How do you grip a protein surface that mixes oily side chains with acids? At this site on a GrlR family regulatory protein from Falsirhodobacter, strands bearing aromatic and aliphatic groups lie beside polar loops rich in aspartate and glutamate. A nanobody has to cover the greasy parts without stranding charges that give up their water as it docks.

Target: MIEGLYHAHFSTDKDQGDGVAYLQDGKLHGGDSAMYYRGTYSVDGDRFEADLEVGCHTENTPITSITGAEVARHKISGTVDGEKVVCKAQTDQSPSVELDLVLTPIA

Starting nanobody: QVQLVESGGGLVQPRGSLRLSCAASGFSISIYFVSWYRQAPGKEREMVSTISSNGGSTNYSDSVKGRFTISRDNAKNTVYLHMNSLKPEDTAVYYCNAKAPGIQPWGQGTQVTVSS

Predicted starting complex, target first:
């Protein structure tokens, strides 16, 4: 699995969107226009796993600072398929609700 | 179709109260942070309130703090904005916006008018 900057494509059955993520040394940092993601990942053979905190950055920035943490945890599992990683993400509080994710290297 | 549908707007007297609802259909709201925004005619859209996906954290703009309360009921797939002590300055179209990684759908809005 190549380390570095990735395009992150998120989708459900009904909607889709994009972000970016940087993966190096077992650490993932990324975001999009509204949310940030950070945490850890591991690769074992073609198996990809990650554990991320996801929070909102737009609601806490323009006028006031956050007085408490607003984060959700996402468990990510997927398979390395060539240079891409094809994944599903689930939250702890709604594990039956899945978010599809495809990571593609930005060359 | 993925939809957020706001309801509960209307005409109300000053110091009155309203409850807005943001109902999700075609998807589960439970993984989404939800924000209420408002936009008065000729003004920029502004954030009103945000609630985290599990409901454990809430945030409010200074203009509504102490008067408005955001809440969620994930079992009913709905987020609420309880508006008390309404002022003419609260007159606007109110929008809900759901936020998850990469995916941030908007509702079409509900009009709130506070007469004077």
């Amino acid at each position: 699995m190549i380390e570095g900057l990735y395009h992150a494509h998120f989708s459900t059955d009904k909607d889709q969107g994009d972000g970016v993520a940087y993966l190096q040394d077992g650490k993932l940092h990324g975001g999009d226009s509204a949310m940030y993601y950070r945490g850890t990942y591991s690769v074992d053979g073609d198996r990809f796993e990650a554990d991320l905190e996801v929070g909102c950055h737009t609601e806490n920035t323009p006028i006031t600072s956050i007085t408490g943490a607003e984060v959700a945890r996402h468990k990510i599992s997927g398979t390395v398929d060539g240079e891409k990683v094809v994944c599903k993400a689930q939250t702890d509080q709604s594990p039956s609700v899945e978010l599809d994710l495809v990571l593609t290297p930005i060359a | 179709q993925v939809q957020l549908v706001e309801s509960g707007g209307g005409l109300v007297q000053p110091r009155g109260s309203l409850r807005l609802s943001c109902a999700a259909s075609g998807f589960s709201i439970s993984i989404y942070f939800v924000s209420w925004y408002r936009q008065a005619p000729g003004k920029e859209r502004e954030m009103v309130s945000t609630i985290s996906s599990n409901g454990g954290s809430t945030n409010y703009s200074d203009s509504v703090k102490g008067r408005f309360t955001i809440s969620r009921d994930n079992a009913k797939n709905t987020v609420y904005l309880h508006m008390n002590s309404l002022k003419p300055e609260d007159t606007a179209v109110y929008y809900c916006n759901a936020k998850a990684p990469g995916i941030q759908p908007w509702g079409q809005g509900t009009q709130v008018t506070v007469s004077s």

All structures here are computed, and each outcome is a model's estimate, not a measurement. Numbering runs sequentially along each chain, with no antibody scheme. Changes are always in the nanobody, and each mutant is built on and compared with the current lead, initially the starting design.

Q: What does I31->R + F33->W + S35->N do?

A: It is predicted to bind far worse, with no reliable pose. In the lead, CDR1's I31 rests on target T91 and V97, F33 lies against target M35 and E70 through A72, and framework-adjacent S35 hydrogen-bonds to target E59. All three side chains grow, so crowding is plausible, but none can be singled out.

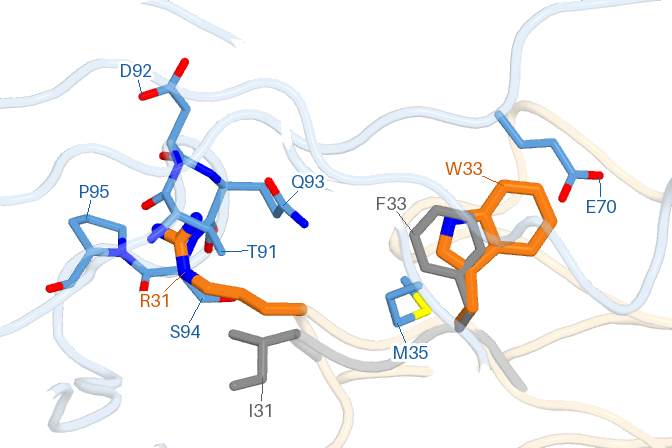
F33->W and I31->R laid onto the earlier pose near target M35, E70 and T91, with old side chains gray, new ones orange and target residues blue. These views use one predicted model apiece and draw its polar contacts as dashes; a bond that most other predictions lack is treated as absent in the text.

Q: How about F33->M + T58->R + I103->V?

A: Predicted affinity decreases sharply, and the model cannot place the mutant with confidence. It loses the ring at 33, adds charge where binder T58 grazes target E70, and shortens CDR3's I103, which packs against target F10, S11, D15 and Q16. Poorer packing at either hydrophobic position could be responsible.

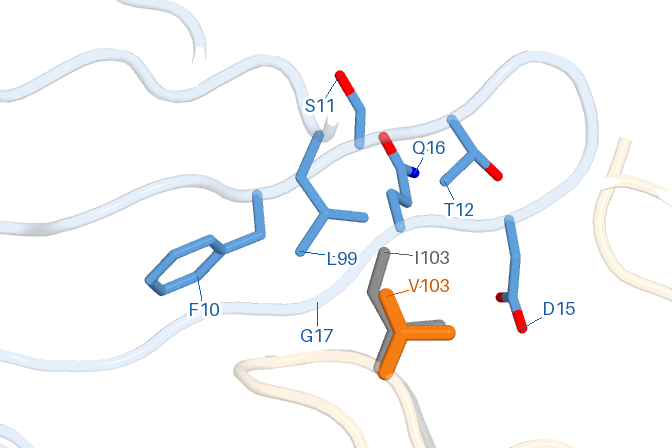
I103->V beside target F10, S11, D15 and Q16.

Q: What comes of S52->T + T58->M in CDR2?

A: This mutant is superior by the score and becomes the current lead. T52 keeps serine's contact with target E70 while adding a methyl group, and M58 finds no steady partner. Framework M47 now reaches target E59. These modest shifts don't reveal which change helps.

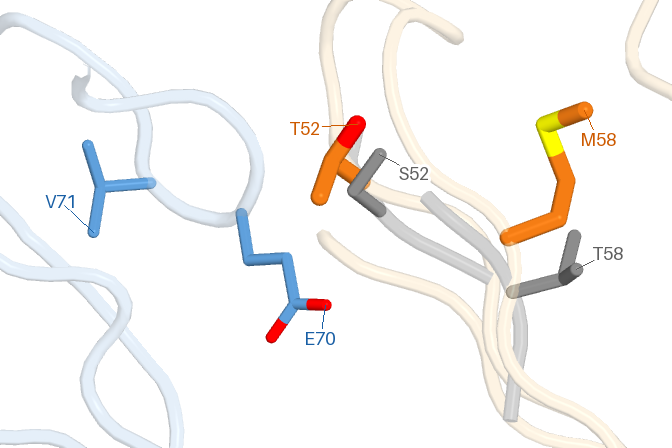
S52->T and T58->M with target E70 and V71.

Q: What happens with S57->G?

A: Predicted affinity increases greatly, and the change is carried forward. Serine hydrogen-bonded to the backbone of target A69 and touched E70, whereas glycine only brushes the target's I63 to A69 loop. The gains lie with other binder residues: F33 and T52 now pack against target I63, and T52 takes over the bond to A69, although M47 and K99 each lose a contact. Glycine's small size and backbone freedom probably let CDR2 settle against this loop.

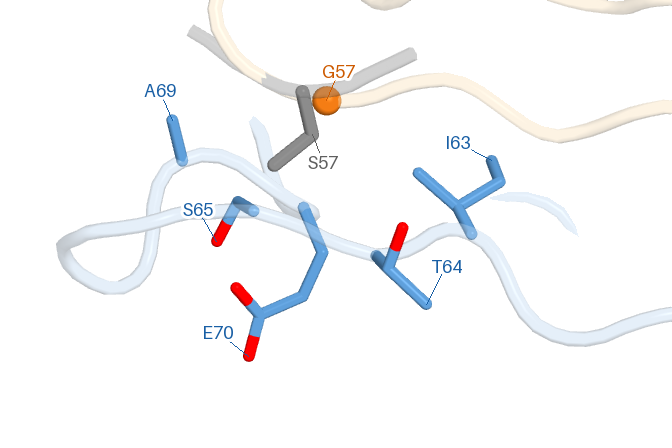
S57->G next to target I63, T64, S65, A69 and E70.

Q: And F33->Y + G57->T + I103->F?

A: The combination is expected to hurt badly, and yields no trustworthy pose. Tyrosine adds a hydroxyl to a ring surrounded by target M35, G55, C56, I63, V71 and A72, a largely nonpolar setting. Threonine puts a branched side chain at 57, and phenylalanine enlarges 103. Any of these might spoil the fit.

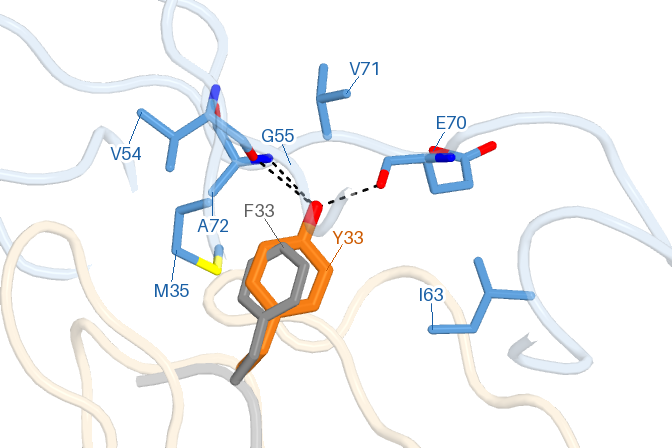
F33->Y among target M35, G55, I63, V71 and A72.

Q: How does S30->M + G57->M + I103->F fare?

A: It is far inferior by the score, again without a dependable pose. Methionine cannot reproduce the side-chain hydrogen bond from binder S30 to target S94. Like the previous mutant, this one fills position 57 and puts a ring at 103, making both suspect without separating their effects.

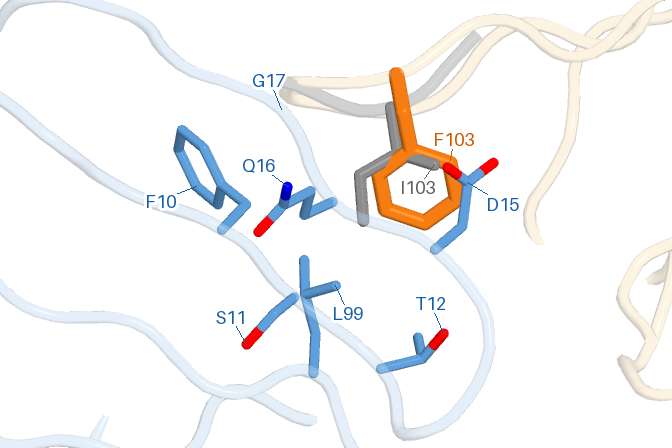
I103->F near target F10, S11, D15 and Q16.

Q: What is the effect of N59->D?

A: It is predicted to destabilize the complex severely. In the lead, CDR2's N59 hydrogen-bonds to target E59 and the backbone of T61, and packs against T61 and I63. Aspartate touches only target I66, and binder F33 and T52 lose their hold on I63. The likely reason is that a similar shape hides different chemistry: the amide donates hydrogen bonds, while the carboxylate cannot, and repels a nearby glutamate.

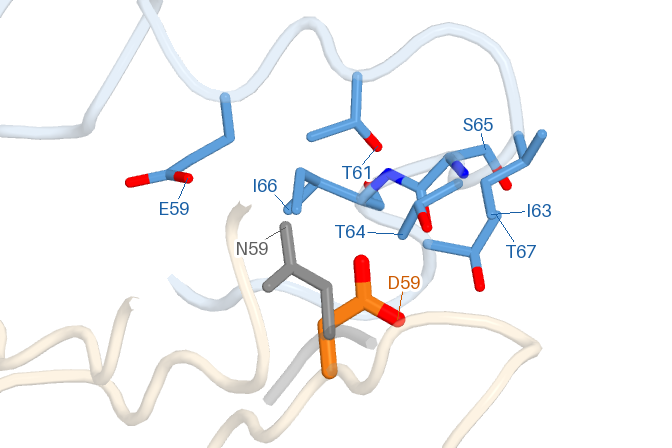
N59->D with target E59, T61, I63 and I66.

Q: What about G56->D?

A: The predicted affinity is essentially unchanged, so the lead stays. Glycine skims the target loop around S65. Aspartate packs against target A69 and bonds to S65 through its own backbone, but binder T52 loses its hydrogen bond to A69. The gain and loss may cancel.

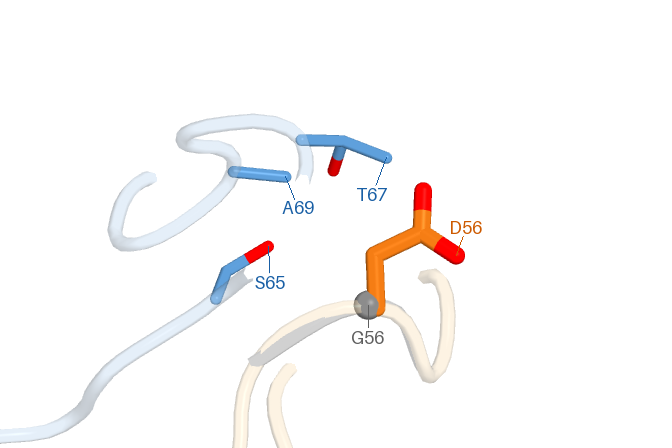
G56->D beside target S65, T67 and A69.

Q: Where does P101->A leave things?

A: The mutant is predicted to bind worse. CDR3's proline sits against target F10, Y37, V54 and L99, and alanine reaches only the two aromatics. Hydrogen bonds from binder S53 to target Q93 and from binder M58 to target T64 also drop out. The ring probably both fills this hydrophobic patch and stiffens the loop.

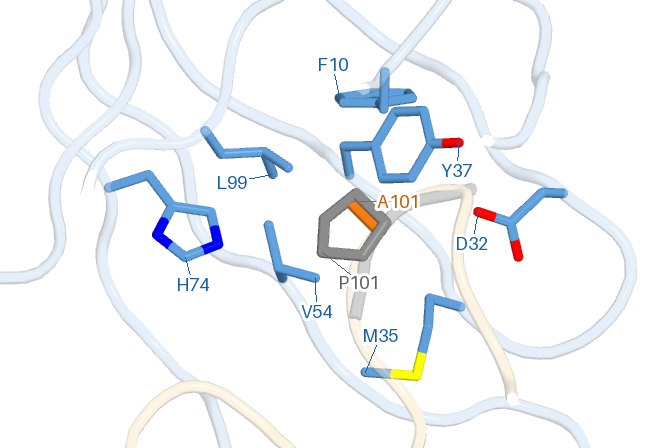
P101->A facing target F10, Y37, V54 and L99.

Q: What follows from M58->T + I103->M?

A: Predicted affinity decreases. Binder T58 keeps the backbone-to-backbone bond with target T64 but lacks a second bond seen with methionine. M103 trades target F10 and S11 for T12 and L99, while binder P101 loses that same L99 and T52 loses its bond to target A69. Branched isoleucine may suit the strands better, though the change at 58 could equally matter.

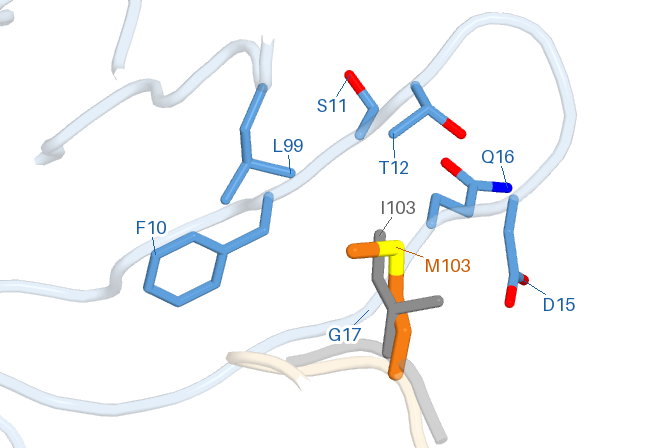
I103->M with target F10, S11, T12 and L99.

Q: What does G26->A do in CDR1?

A: It is roughly level with the lead by the score, and is not kept. Both residues make only glancing contact with target K14, so the extra methyl apparently has little to gain or disturb.

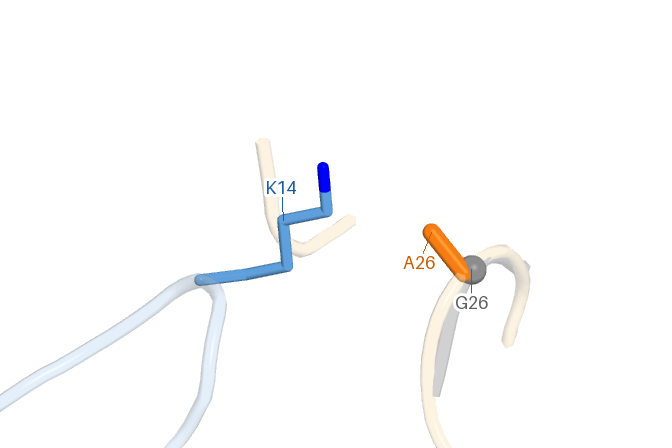
G26->A near target K14.

Q: How does G26->D + S53->D + G56->D compare?

A: It is predicted to stabilize the complex and becomes the current lead. D26 still only grazes target K14, though opposite charges could attract at a distance. D53 gives up serine's hydrogen bond to target Q93, and D56 contacts target S65 and A69 as it did alone. Binder K99 regains target M35, while T52 and M58 each lose a hydrogen bond. Since G56->D was neutral alone, the other changes or the combination presumably matter, but the contacts offer no clear explanation.

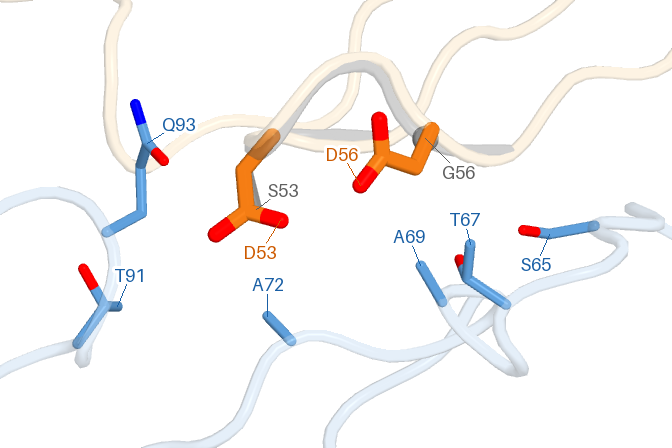
G56->D and S53->D with target S65, A69, A72, T91 and Q93.

Q: What happens with K99->E in CDR3?

A: It is expected to hurt a great deal. Lysine forms a salt bridge with target E59 and a hydrogen bond to target T58. Glutamate makes neither, though it still packs against target A34 and M35, and binder F33 and D56 each shed a contact. Replacing attraction to E59 with repulsion is the likely cause.

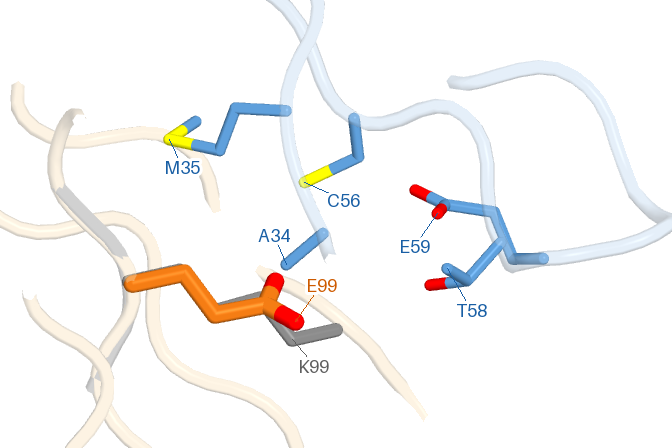
K99->E beside target A34, M35, T58 and E59.

Q: And G102->H?

A: Predicted affinity decreases steeply, and no convincing pose emerges. The backbone of G102 hydrogen-bonds to target D32, between the closely packed binder residues P101 and I103. Histidine may not fit there, or may disfavor a backbone shape that glycine adopts easily.

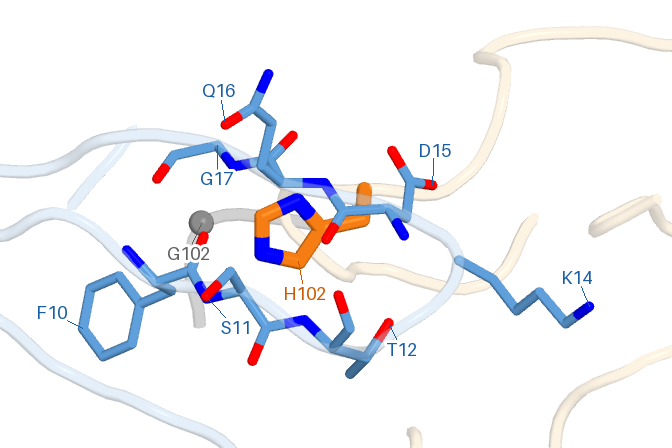
G102->H laid onto the earlier pose near target F10, D15 and Q16.

Q: What comes of D53->T + K99->L?

A: The pair is far inferior by the score. Position 53 has only faint contacts before and after. L99 in the binder keeps target M35 but loses A34 and the polar links to target T58 and E59. Together with K99->E, this suggests that the positive charge itself matters, although D53->T may contribute.

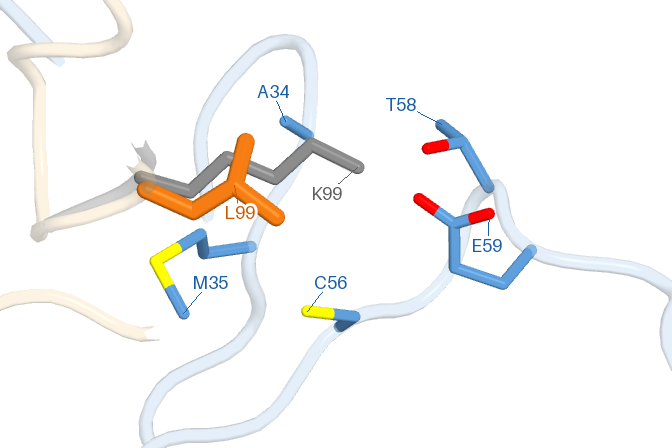
K99->L with target A34, M35, T58 and E59.

Q: How about D53->S + Q104->I?

A: This mutant is predicted to bind much worse, and its pose is uncertain. CDR3's Q104 hydrogen-bonds to target D32 and leans on A34, and isoleucine has no donor to offer that acid. Earlier leads tolerated serine at 53, so suspicion falls on Q104->I, though it is not tested alone.

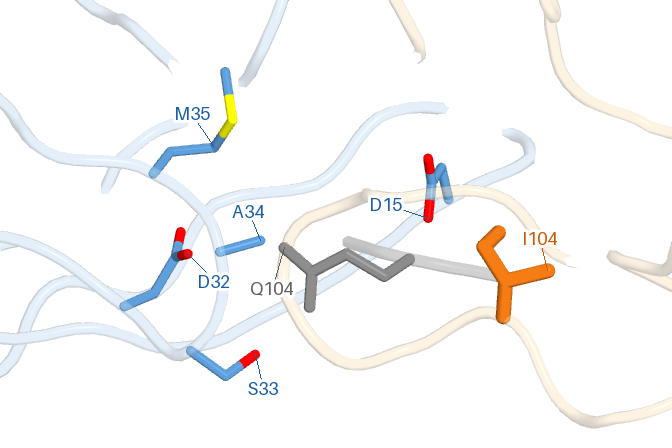
Q104->I near target D32 and A34.

Q: What does T52->S + A100->G + P101->F do?

A: It is predicted to destabilize the complex greatly, leaving no credible pose. The binder loses a methyl at 52, which contacts target I63 and E70, and another at 100, which brushes target D32 and M35. Phenylalanine must also fit where proline nestles among target F10, Y37, V54, H74 and L99. A looser, overcrowded CDR3 is one possible explanation.

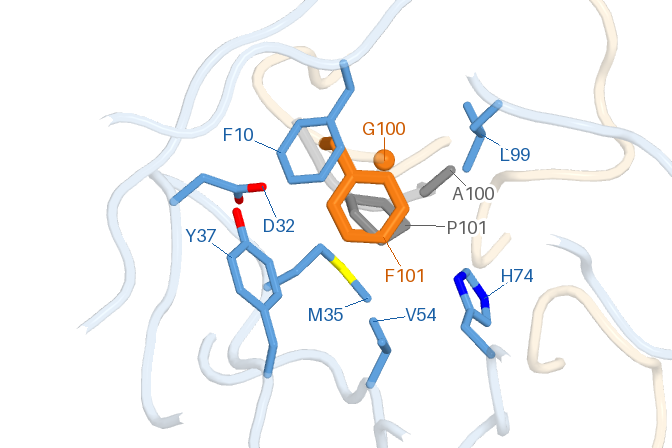
P101->F and A100->G with target F10, D32, M35, Y37 and V54.

The best design overall carries G26->D + S52->T + S53->D + G56->D + S57->G + T58->M. It is predicted to bind far better than the start, with a confidently modelled interface.

Final nanobody: QVQLVESGGGLVQPRGSLRLSCAASDFSISIYFVSWYRQAPGKEREMVSTITDNGDGMNYSDSVKGRFTISRDNAKNTVYLHMNSLKPEDTAVYYCNAKAPGIQPWGQGTQVTVSS

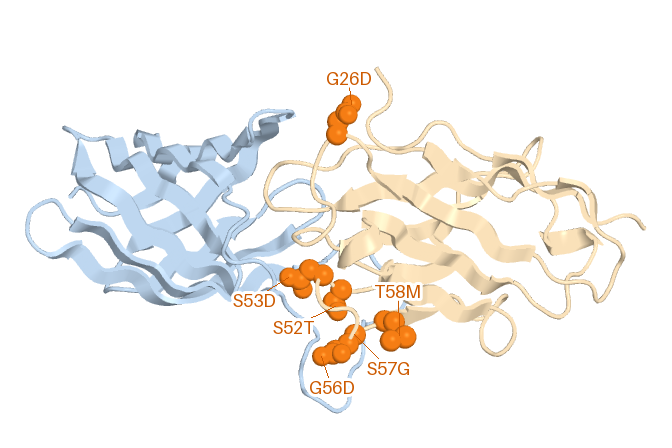
The final complex, with the target pale blue, the nanobody pale orange and side chains that differ from the start as orange spheres.

So what does this target want? The predictions favor compact hydrophobic packing ringed by partners for its acids. Binder P101 covers the patch around target F10 and Y37, with I103 alongside, while F33 lies against target M35 and I63, and I31 against V97. The evidence for these is firmest at 101, since the others change only in combinations. Target E59 is best met by a positive lysine at 99 and an amide at 59, and target D32 by the backbone of G102 and probably the amide of Q104.

The predictions also favor glycine at 57, where CDR2 meets the target's loop, and the pairing of T52 with M58. Acids are tolerated at the peripheral positions 26, 53 and 56, and help as a set. They are best avoided at 59 and 99, as are added bulk at 102, a smaller residue at 101 and, less certainly, larger side chains at 33, 57 and 103.